# Fitting a minibinder to a heme-degrading domain protein

A proline in a helix is an oddity: its ring interrupts the usual backbone hydrogen bonding and presents a small, greasy bump. One sat among leucines and glutamates at this site on a heme-degrading domain-containing protein from Actinomycetes. The binder was an 83-residue miniprotein that faced it with a set of strands.

The target, possibly one domain of a larger protein: MTDAHDAAELLPLLLEQERILQFDSFDVGDAWAVGSRLVELGNARKHPIAVSIMFGDQRVFHAALSGACADNDAWLENKFRVVRRFASSSFAVGTRFRANSRDFRTESNLDPNTHAAHGGAFPLRVRGSLIGVVGVSGLAQREDHDLVVEVLEEHRSTHG

The starting binder: SVTYDGDYRIERRRIRYESDGRLYTTWSVYDKDGNLVLAALRDEDGNVTIVVFDDDGGKQEEYFLDDVSVDDVDDAILELLRQ

In silico complex, binder last:
């Protein structure tokens, strides 16, 4: 009950982030800026993370920081599949299940080995259309999510 | 606070989010079986996001309101529940 109530309180905030953190345009130059900023913060904070951005099947940014490993890449792909499937951040999807006291791994009807409803991946939207995904793997799920949001907020405020 | 509208339980809370330091009002609505059917949030500027969930949790309707009061959101939620 307490976990479900905490998730229910968090969920609308996560959905507001997705509504606000959209762009009028987002090309490979934006992907470089966002990805590079995630790397910069990750290095400054000593985070052992992998960073990736994809437009459809095209990987437009990827970096592995000190301490990251192939398992982080696998987690990123699993989180990205959730973002693409549900058109929502991987943290929001996981939070939605918890708010309803449901287990994503057993009750989503998706393969838990290829889908991870854990924070760290976020939809890239241009005028409401999902054009890509951005993600971080290597920290606790909320920290992965918050790092991505931090950089997207910063980029949106300077890009307009 | 908790209120009821028929079989629905409506929880309204004020929270300060650690990540941004901002104050929000949130609503969570549960049906008689305890399933979350609606979640809403109003920020300090009166911008509101309302999400209505289906049984699967994968199909949802989203509503956005601008520059509205907490009482306006209370009323909007009640109207949505009575559809």
């Amino acid at each position: 009950m307490t976990d479900a109530h905490d998730a229910a309180e968090l969920l609308p905030l996560l959905l507001e982030q997705e509504r606000i953190l959209q762009f009028d345009s987002f090309d490979v130059g934006d992907a470089w800026a966002v990805g590079s900023r995630l790397v910069e913060l990750g290095n400054a904070r000593k985070h052992p993370i992998a960073v990736s951005i994809m437009f459809g099947d095209q990987r437009v940014f990827h970096a592995a920081l000190s301490g990251a490993c192939a398992d982080n890449d696998a987690w990123l792909e699993n989180k990205f599949r959730v973002v693409r499937r549900f058109a929502s951040s991987s943290f929001a999807v996981g939070t939605r299940f918890r708010a309803n006291s449901r287990d994503f791994r057993t009750e989503s009807n998706l393969d838990p080995n290829t889908h991870a409803a854990h924070g760290g991946a976020f939809p890239l939207r241009v005028r409401g259309s999902l054009i890509g995904v951005v993600g971080v793997s290597g920290l606790a799920q909320r920290e992965d999510h918050d790092l991505v949001v931090e950089v997207l907020e910063e980029h949106r405020s300077t890009h307009g | 606070s908790v209120t009821y509208d028929g079989d629905y339980r409506i929880e309204r809370r004020r929270i300060r989010y650690e990540s941004d330091g901002r104050l929000y009002t949130t609503w969570s609505v549960y049906d008689k079986d305890g399933n979350l059917v609606l979640a809403a949030l109003r920020d300090e500027d009166g911008n509101v996001t309302i999400v209505v969930f289906d049984d699967d949790g994968g199909k949802q309707e989203e509503y956005f309101l601008d520059d509205v009061s907490v009482d306006d959101v209370d009323d909007a939620i009640l109207e949505l529940l009575r559809q």

Every structure and outcome below was computed, and none was checked by experiment.

## Trial 1: R9Y + R13K + Y17M

On the binder's second strand, Arg9 had no steady contact, Arg13 formed a salt bridge with the target's Glu9, and Tyr17 lay against the target's Leu13. The variant was predicted to bind about as well as the starting design, which stayed in place.

Tyr9 found no partner, Lys13 kept the salt bridge, and Met17 still covered Leu13. Preserving the charge and the hydrophobic contact probably explained the tie.

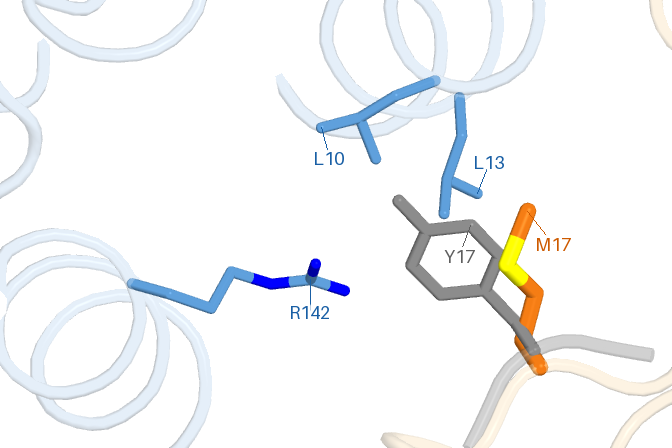
Y17M beside the target's Leu10, Leu13 and Arg142, with the old side chain gray, the new one orange and target residues blue. Throughout, dashed lines are the polar contacts of just the one model drawn; the discussion ignores those that don't recur across predictions.

## Trial 2: S28T

Ser28, on the binder's third strand, only grazed the target's Ala8 and Glu9. Threonine outperformed it in silico by a wide margin, giving the best design so far.

Thr28 hydrogen-bonded to the target's His5 and nestled against both His5 and Ala8, while the binder's Gly57 backbone gained a hydrogen bond to the target's Asn100. Threonine keeps serine's hydroxyl, adds a methyl and suits strands, so it likely filled a gap while steadying the sheet.

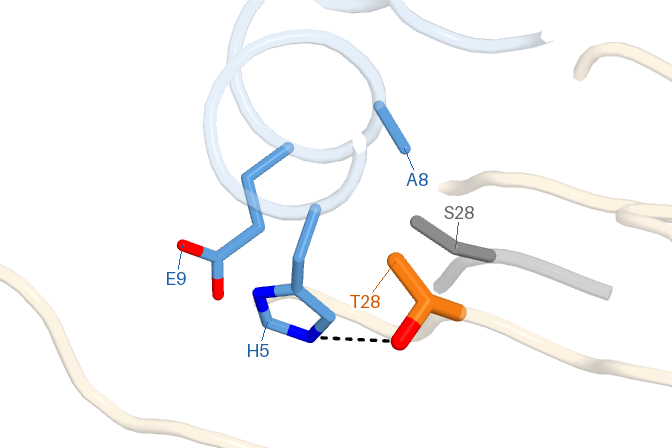
S28T with the target's His5, Ala8 and Glu9.

## Trial 3: A40P + N47Y + F64H

The binder's Ala40 brushed the target's Pro12, Asn47 brushed its Glu16 and Arg19, and Phe64 rested on that arginine. Predicted binding was far worse, and the mutations were dropped.

No reliable pose emerged. Proline may have disrupted the fourth strand, but the three changes could not be separated.

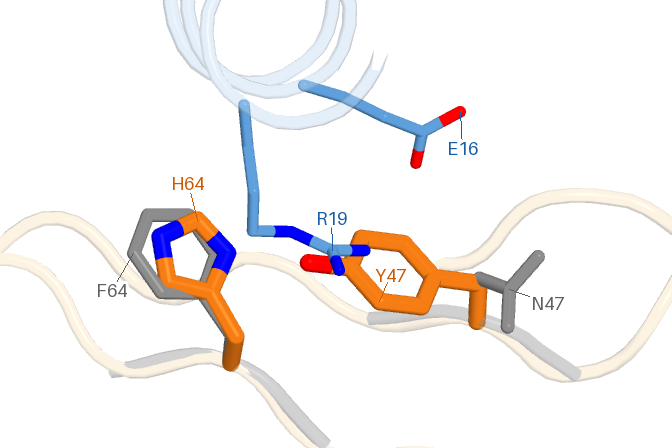
N47Y and F64H, laid onto the earlier pose, near the target's Glu16 and Arg19.

## Trial 4: L41S

Leu41, on the binder's fourth strand, covered the target's Pro12 and Leu13. The serine variant underperformed badly in silico and was set aside.

Ser41 kept only the proline contact, and the binder shifted. Its Glu11 lost a hydrogen bond to the target's His5, and its Arg13 lost the bridge to Glu9, though new hydrogen bonds reached the target's Asn100 and Arg102. In this background, leucine's bulk seemed to help hold the pose.

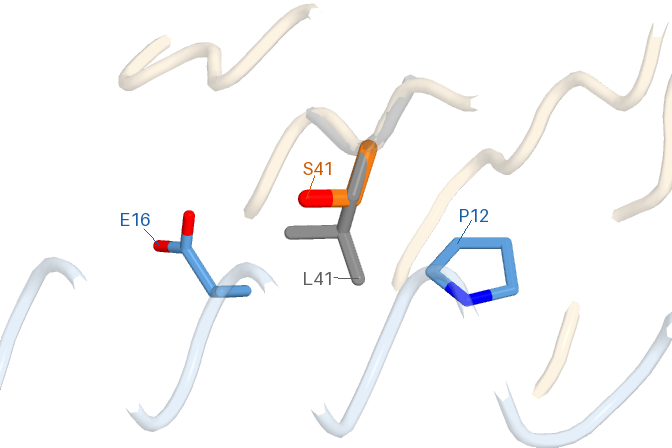
L41S, with the old binder laid onto the new pose, near the target's Pro12 and Glu16.

## Trial 5: S19G

Ser19, in a binder loop, hydrogen-bonded to the target's Arg142. With glycine there, the design was predicted to bind better and became the best design so far.

Gly19 merely skimmed the target's Asp146, so the gains lay nearby. The binder's Tyr17 traded a hydrogen bond to the target's Glu9 backbone for one to Asp146 and leaned on Arg142, while the binder's Arg22 formed a salt bridge with the target's Glu153. Glycine's flexibility may have let the loop's neighbors settle more favorably.

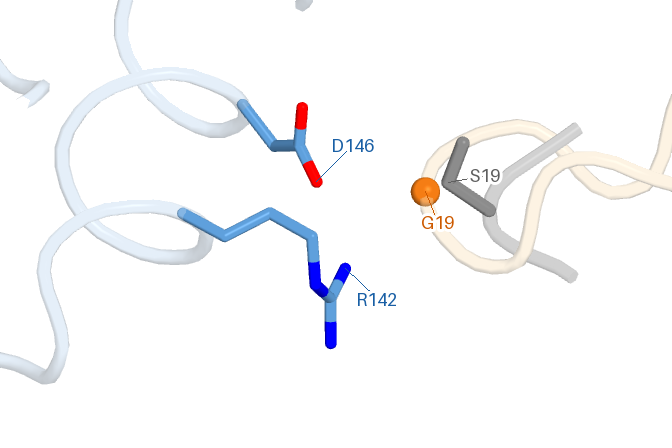
S19G with the target's Arg142 and Asp146.

## Trial 6: T26V

Thr26, on the binder's third strand, both touched and hydrogen-bonded to the target's Glu9. Valine made predicted binding much worse and was not kept.

Val26 retained the touch without the hydrogen bond, and the binder's Arg13 and Thr28 lost some packing. Valine has nearly threonine's shape, which pointed to the missing hydroxyl as the likely cause.

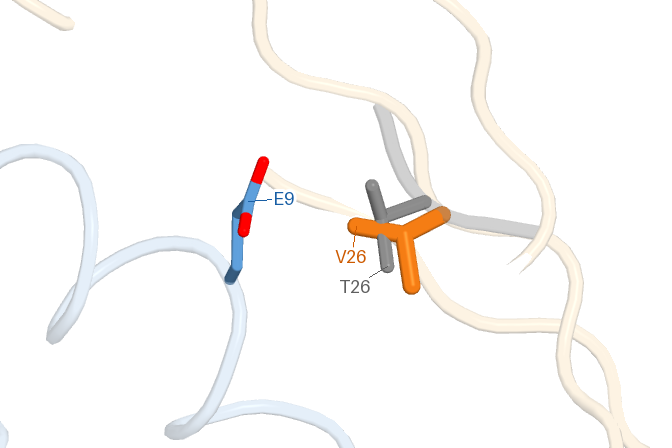
T26V with the target's Glu9.

## Trial 7: L41S

This mutation returned on a binder now carrying Gly19, where Leu41 still covered the target's Pro12 and Leu13. It greatly underperformed the best design so far in silico, so leucine stayed.

Ser41 touched Pro12 and hydrogen-bonded to the target's Glu16, but the binder shifted again, losing its links to His5 through Glu11 and to Glu9 through Arg13. The new bond apparently could not make up for that.

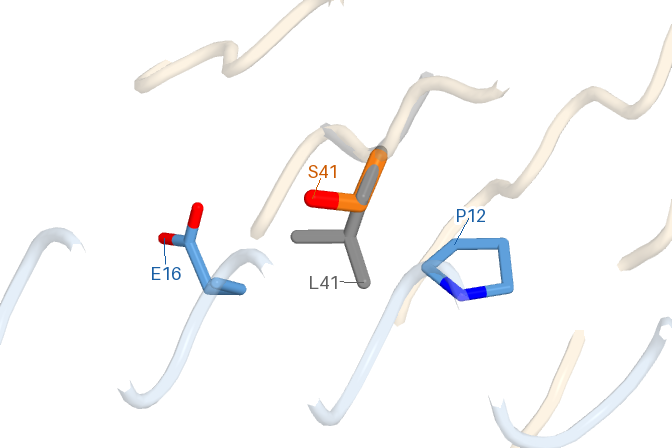
L41S, with the old binder laid onto the new pose, beside the target's Pro12 and Glu16.

## Trial 8: Y17D + F53Y + E62L

The binder's Tyr17 lay against the target's Leu10, Leu13 and Arg142 and hydrogen-bonded to Asp146. Its Phe53 contacted the target's Leu11 and Asn100, and its Glu62 the target's Leu15. The trio was predicted to bind far worse and was discarded.

The complex could not be placed with confidence. Aspartate at 17 was a plausible suspect, replacing a broad ring with a negative charge near leucines and another aspartate, but it was never tested alone.

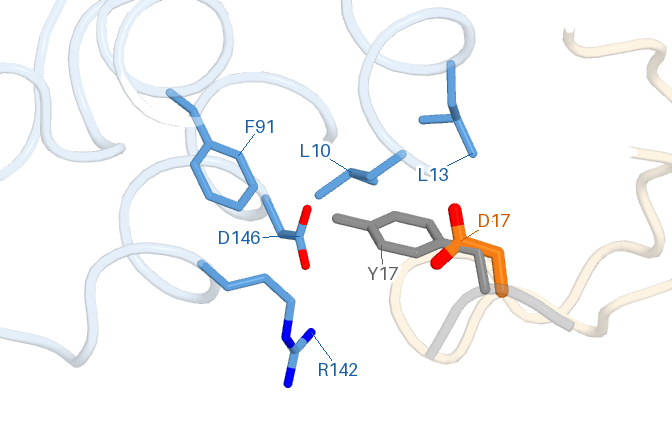
Y17D, laid onto the earlier pose, among the target's Leu10, Leu13, Phe91, Arg142 and Asp146.

## Trial 9: D20N

Asp20 sat in a binder loop with no lasting target contact. Its replacement caused a large drop in predicted binding, and aspartate was retained.

Asn20 had no steady contact either, yet the binder moved, losing the same links to the target's His5 and Glu9 as in trial 7. The contacts at position 20 did not explain this.

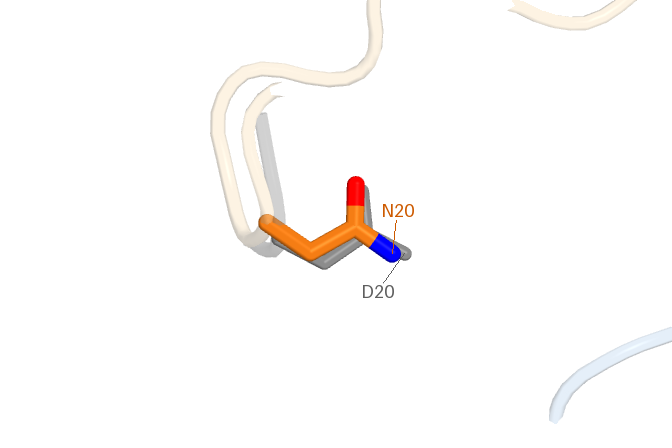
D20N, with the old binder laid onto the new pose and no target residue close enough to draw.

## Trial 10: E11Q + R13H + D66H

The binder's Glu11 hydrogen-bonded to the target's His5. Its Arg13 touched the target's Met1 and formed a salt bridge with Glu9, and its Asp66 paired with the target's Arg19. In silico the variant underperformed heavily and went no further.

Gln11 only skimmed the target, His13 bonded to His5 but no longer bridged to Glu9, and His66 lost contact. The pose shifted, pulling the binder's Tyr17 away from the target's Asp146. Giving up charge pairing probably hurt, though no single mutation could be blamed.

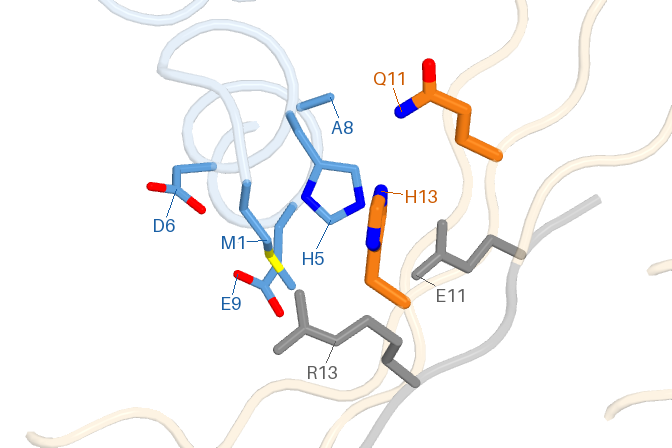
R13H and E11Q with the target's Met1, His5, Asp6, Ala8 and Glu9.

## Trial 11: L41S + D43N + K59I

The binder's Leu41 covered the target's Pro12 and Leu13, its Asp43 sat close to the like-charged Glu16, and its loop residue Lys59 had no steady partner. This combination outperformed the best design so far in silico and replaced it.

Ser41 made only faint contact, but Asn43 hydrogen-bonded to Glu16. Ile59 rested on the target's Arg96, which also gained a hydrogen bond to the binder's Gly57 backbone. Since L41S alone had fared poorly, relieved repulsion, new packing or both probably carried the gain. Neither companion mutation was tested separately.

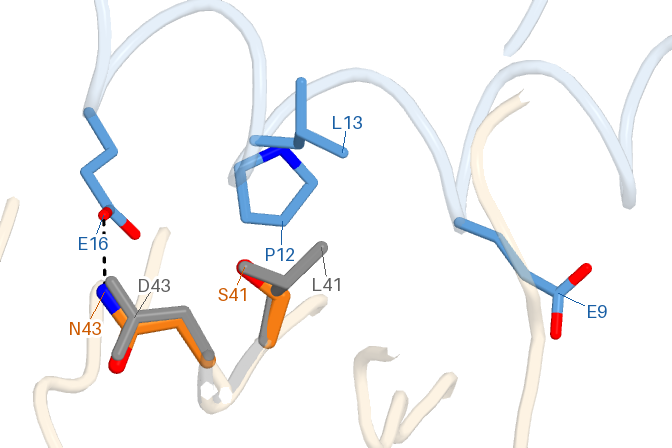
L41S and D43N with the target's Glu9, Pro12, Leu13 and Glu16.

## Trial 12: T26V

In the updated binder, Thr26 still touched and hydrogen-bonded to the target's Glu9. The valine version was predicted to bind worse, so threonine remained.

Val26 again kept only the packing, and the binder's Glu11 now sat near that same glutamate. Losing a hydrogen-bond donor while gaining a like-charged neighbor likely cost the design.

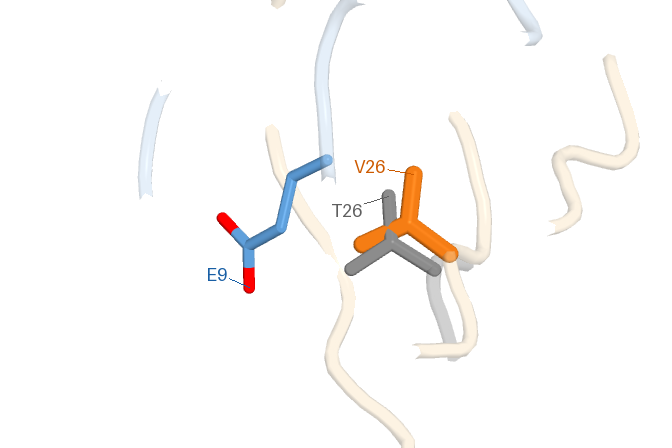
T26V beside the target's Glu9.

## Trial 13: T26V + E62V + D67A

The binder's Thr26 held its hydrogen bond to the target's Glu9, Glu62 only grazed the target's Leu15, and Asp67 had no steady contact. The variant underperformed in silico and was not adopted.

Val62 and Ala67 added no contacts. Val26 lacked the hydrogen bond, and the binder's Asn43 lost its own to the target's Glu16. The result was consistent with T26V alone.

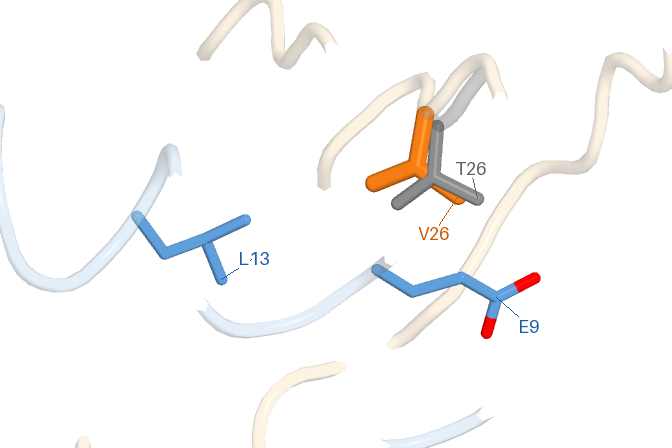
T26V with the target's Glu9 and Leu13.

## Trial 14: V2I

Val2, on the binder's first strand, made no steady contact with the target. Predicted binding was essentially unchanged, and valine stayed.

Ile2 found no partner either, as might be expected for a conservative swap outside the interface.

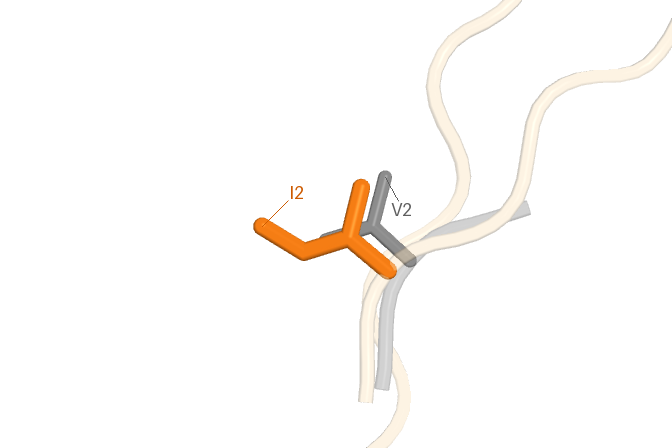
V2I, with no target residue near enough to draw.

## Trial 15: A40S + V48E + F53Y

The binder's Ala40 and Val48 lightly brushed the target's Pro12 and Arg19, respectively, and its Phe53 rested on the target's Leu11. These mutations were predicted to bind far worse and were left behind.

Ser40 still brushed Pro12, Glu48 skimmed the target's Glu16, and Tyr53 stayed on Leu11. The binder's Asn43 and Gly57 lost their hydrogen bonds to the target's Glu16 and Arg96. Added negative charge or disturbed strand packing may have contributed, but the cause was not isolated.

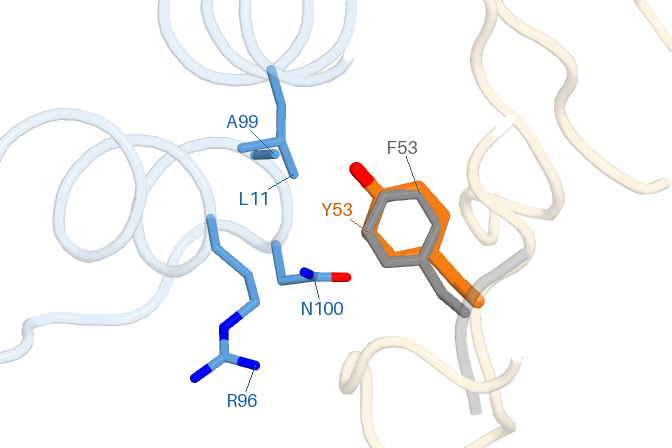
F53Y with the target's Leu11, Arg96, Ala99 and Asn100.

## What this target wants

The best design overall came from trial 11. It carried S19G + S28T + L41S + D43N + K59I and was predicted to bind far better than the start.

Its sequence: SVTYDGDYRIERRRIRYEGDGRLYTTWTVYDKDGNLVLAASRNEDGNVTIVVFDDDGGIQEEYFLDDVSVDDVDDAILELLRQ

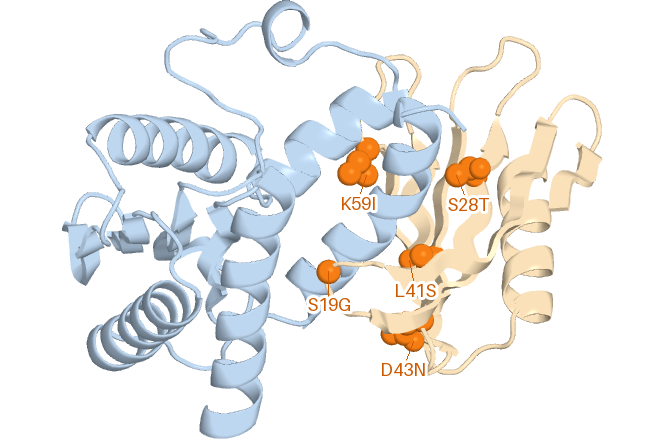
The final complex, with the target pale blue, the binder pale orange and side chains that differ from the start as orange spheres.

The predictions favored polar partners for the target's His5 and Glu9: threonines at binder positions 26 and 28, glutamate at 11 and a positive side chain at 13. Around the target's leucines and Pro12, the modelled interface relied on nonpolar surface from the binder's Tyr17, Tyr24, Ala39, Val51 and Phe53.

At the edges, the predictions favored glycine at binder position 19, which brought Tyr17 to the target's Asp146 and Arg22 to its Glu153. Neutral Asn43 facing the target's Glu16 and hydrophobic Ile59 against its Arg96 were supported only as a package with Ser41.

They disfavored removing the binder's Thr26 hydroxyl, shrinking Leu41 to serine on its own, and swapping Asp20 for asparagine. Added acids near the target's Glu16 or Asp146 also looked risky, though that evidence came only from combined mutations.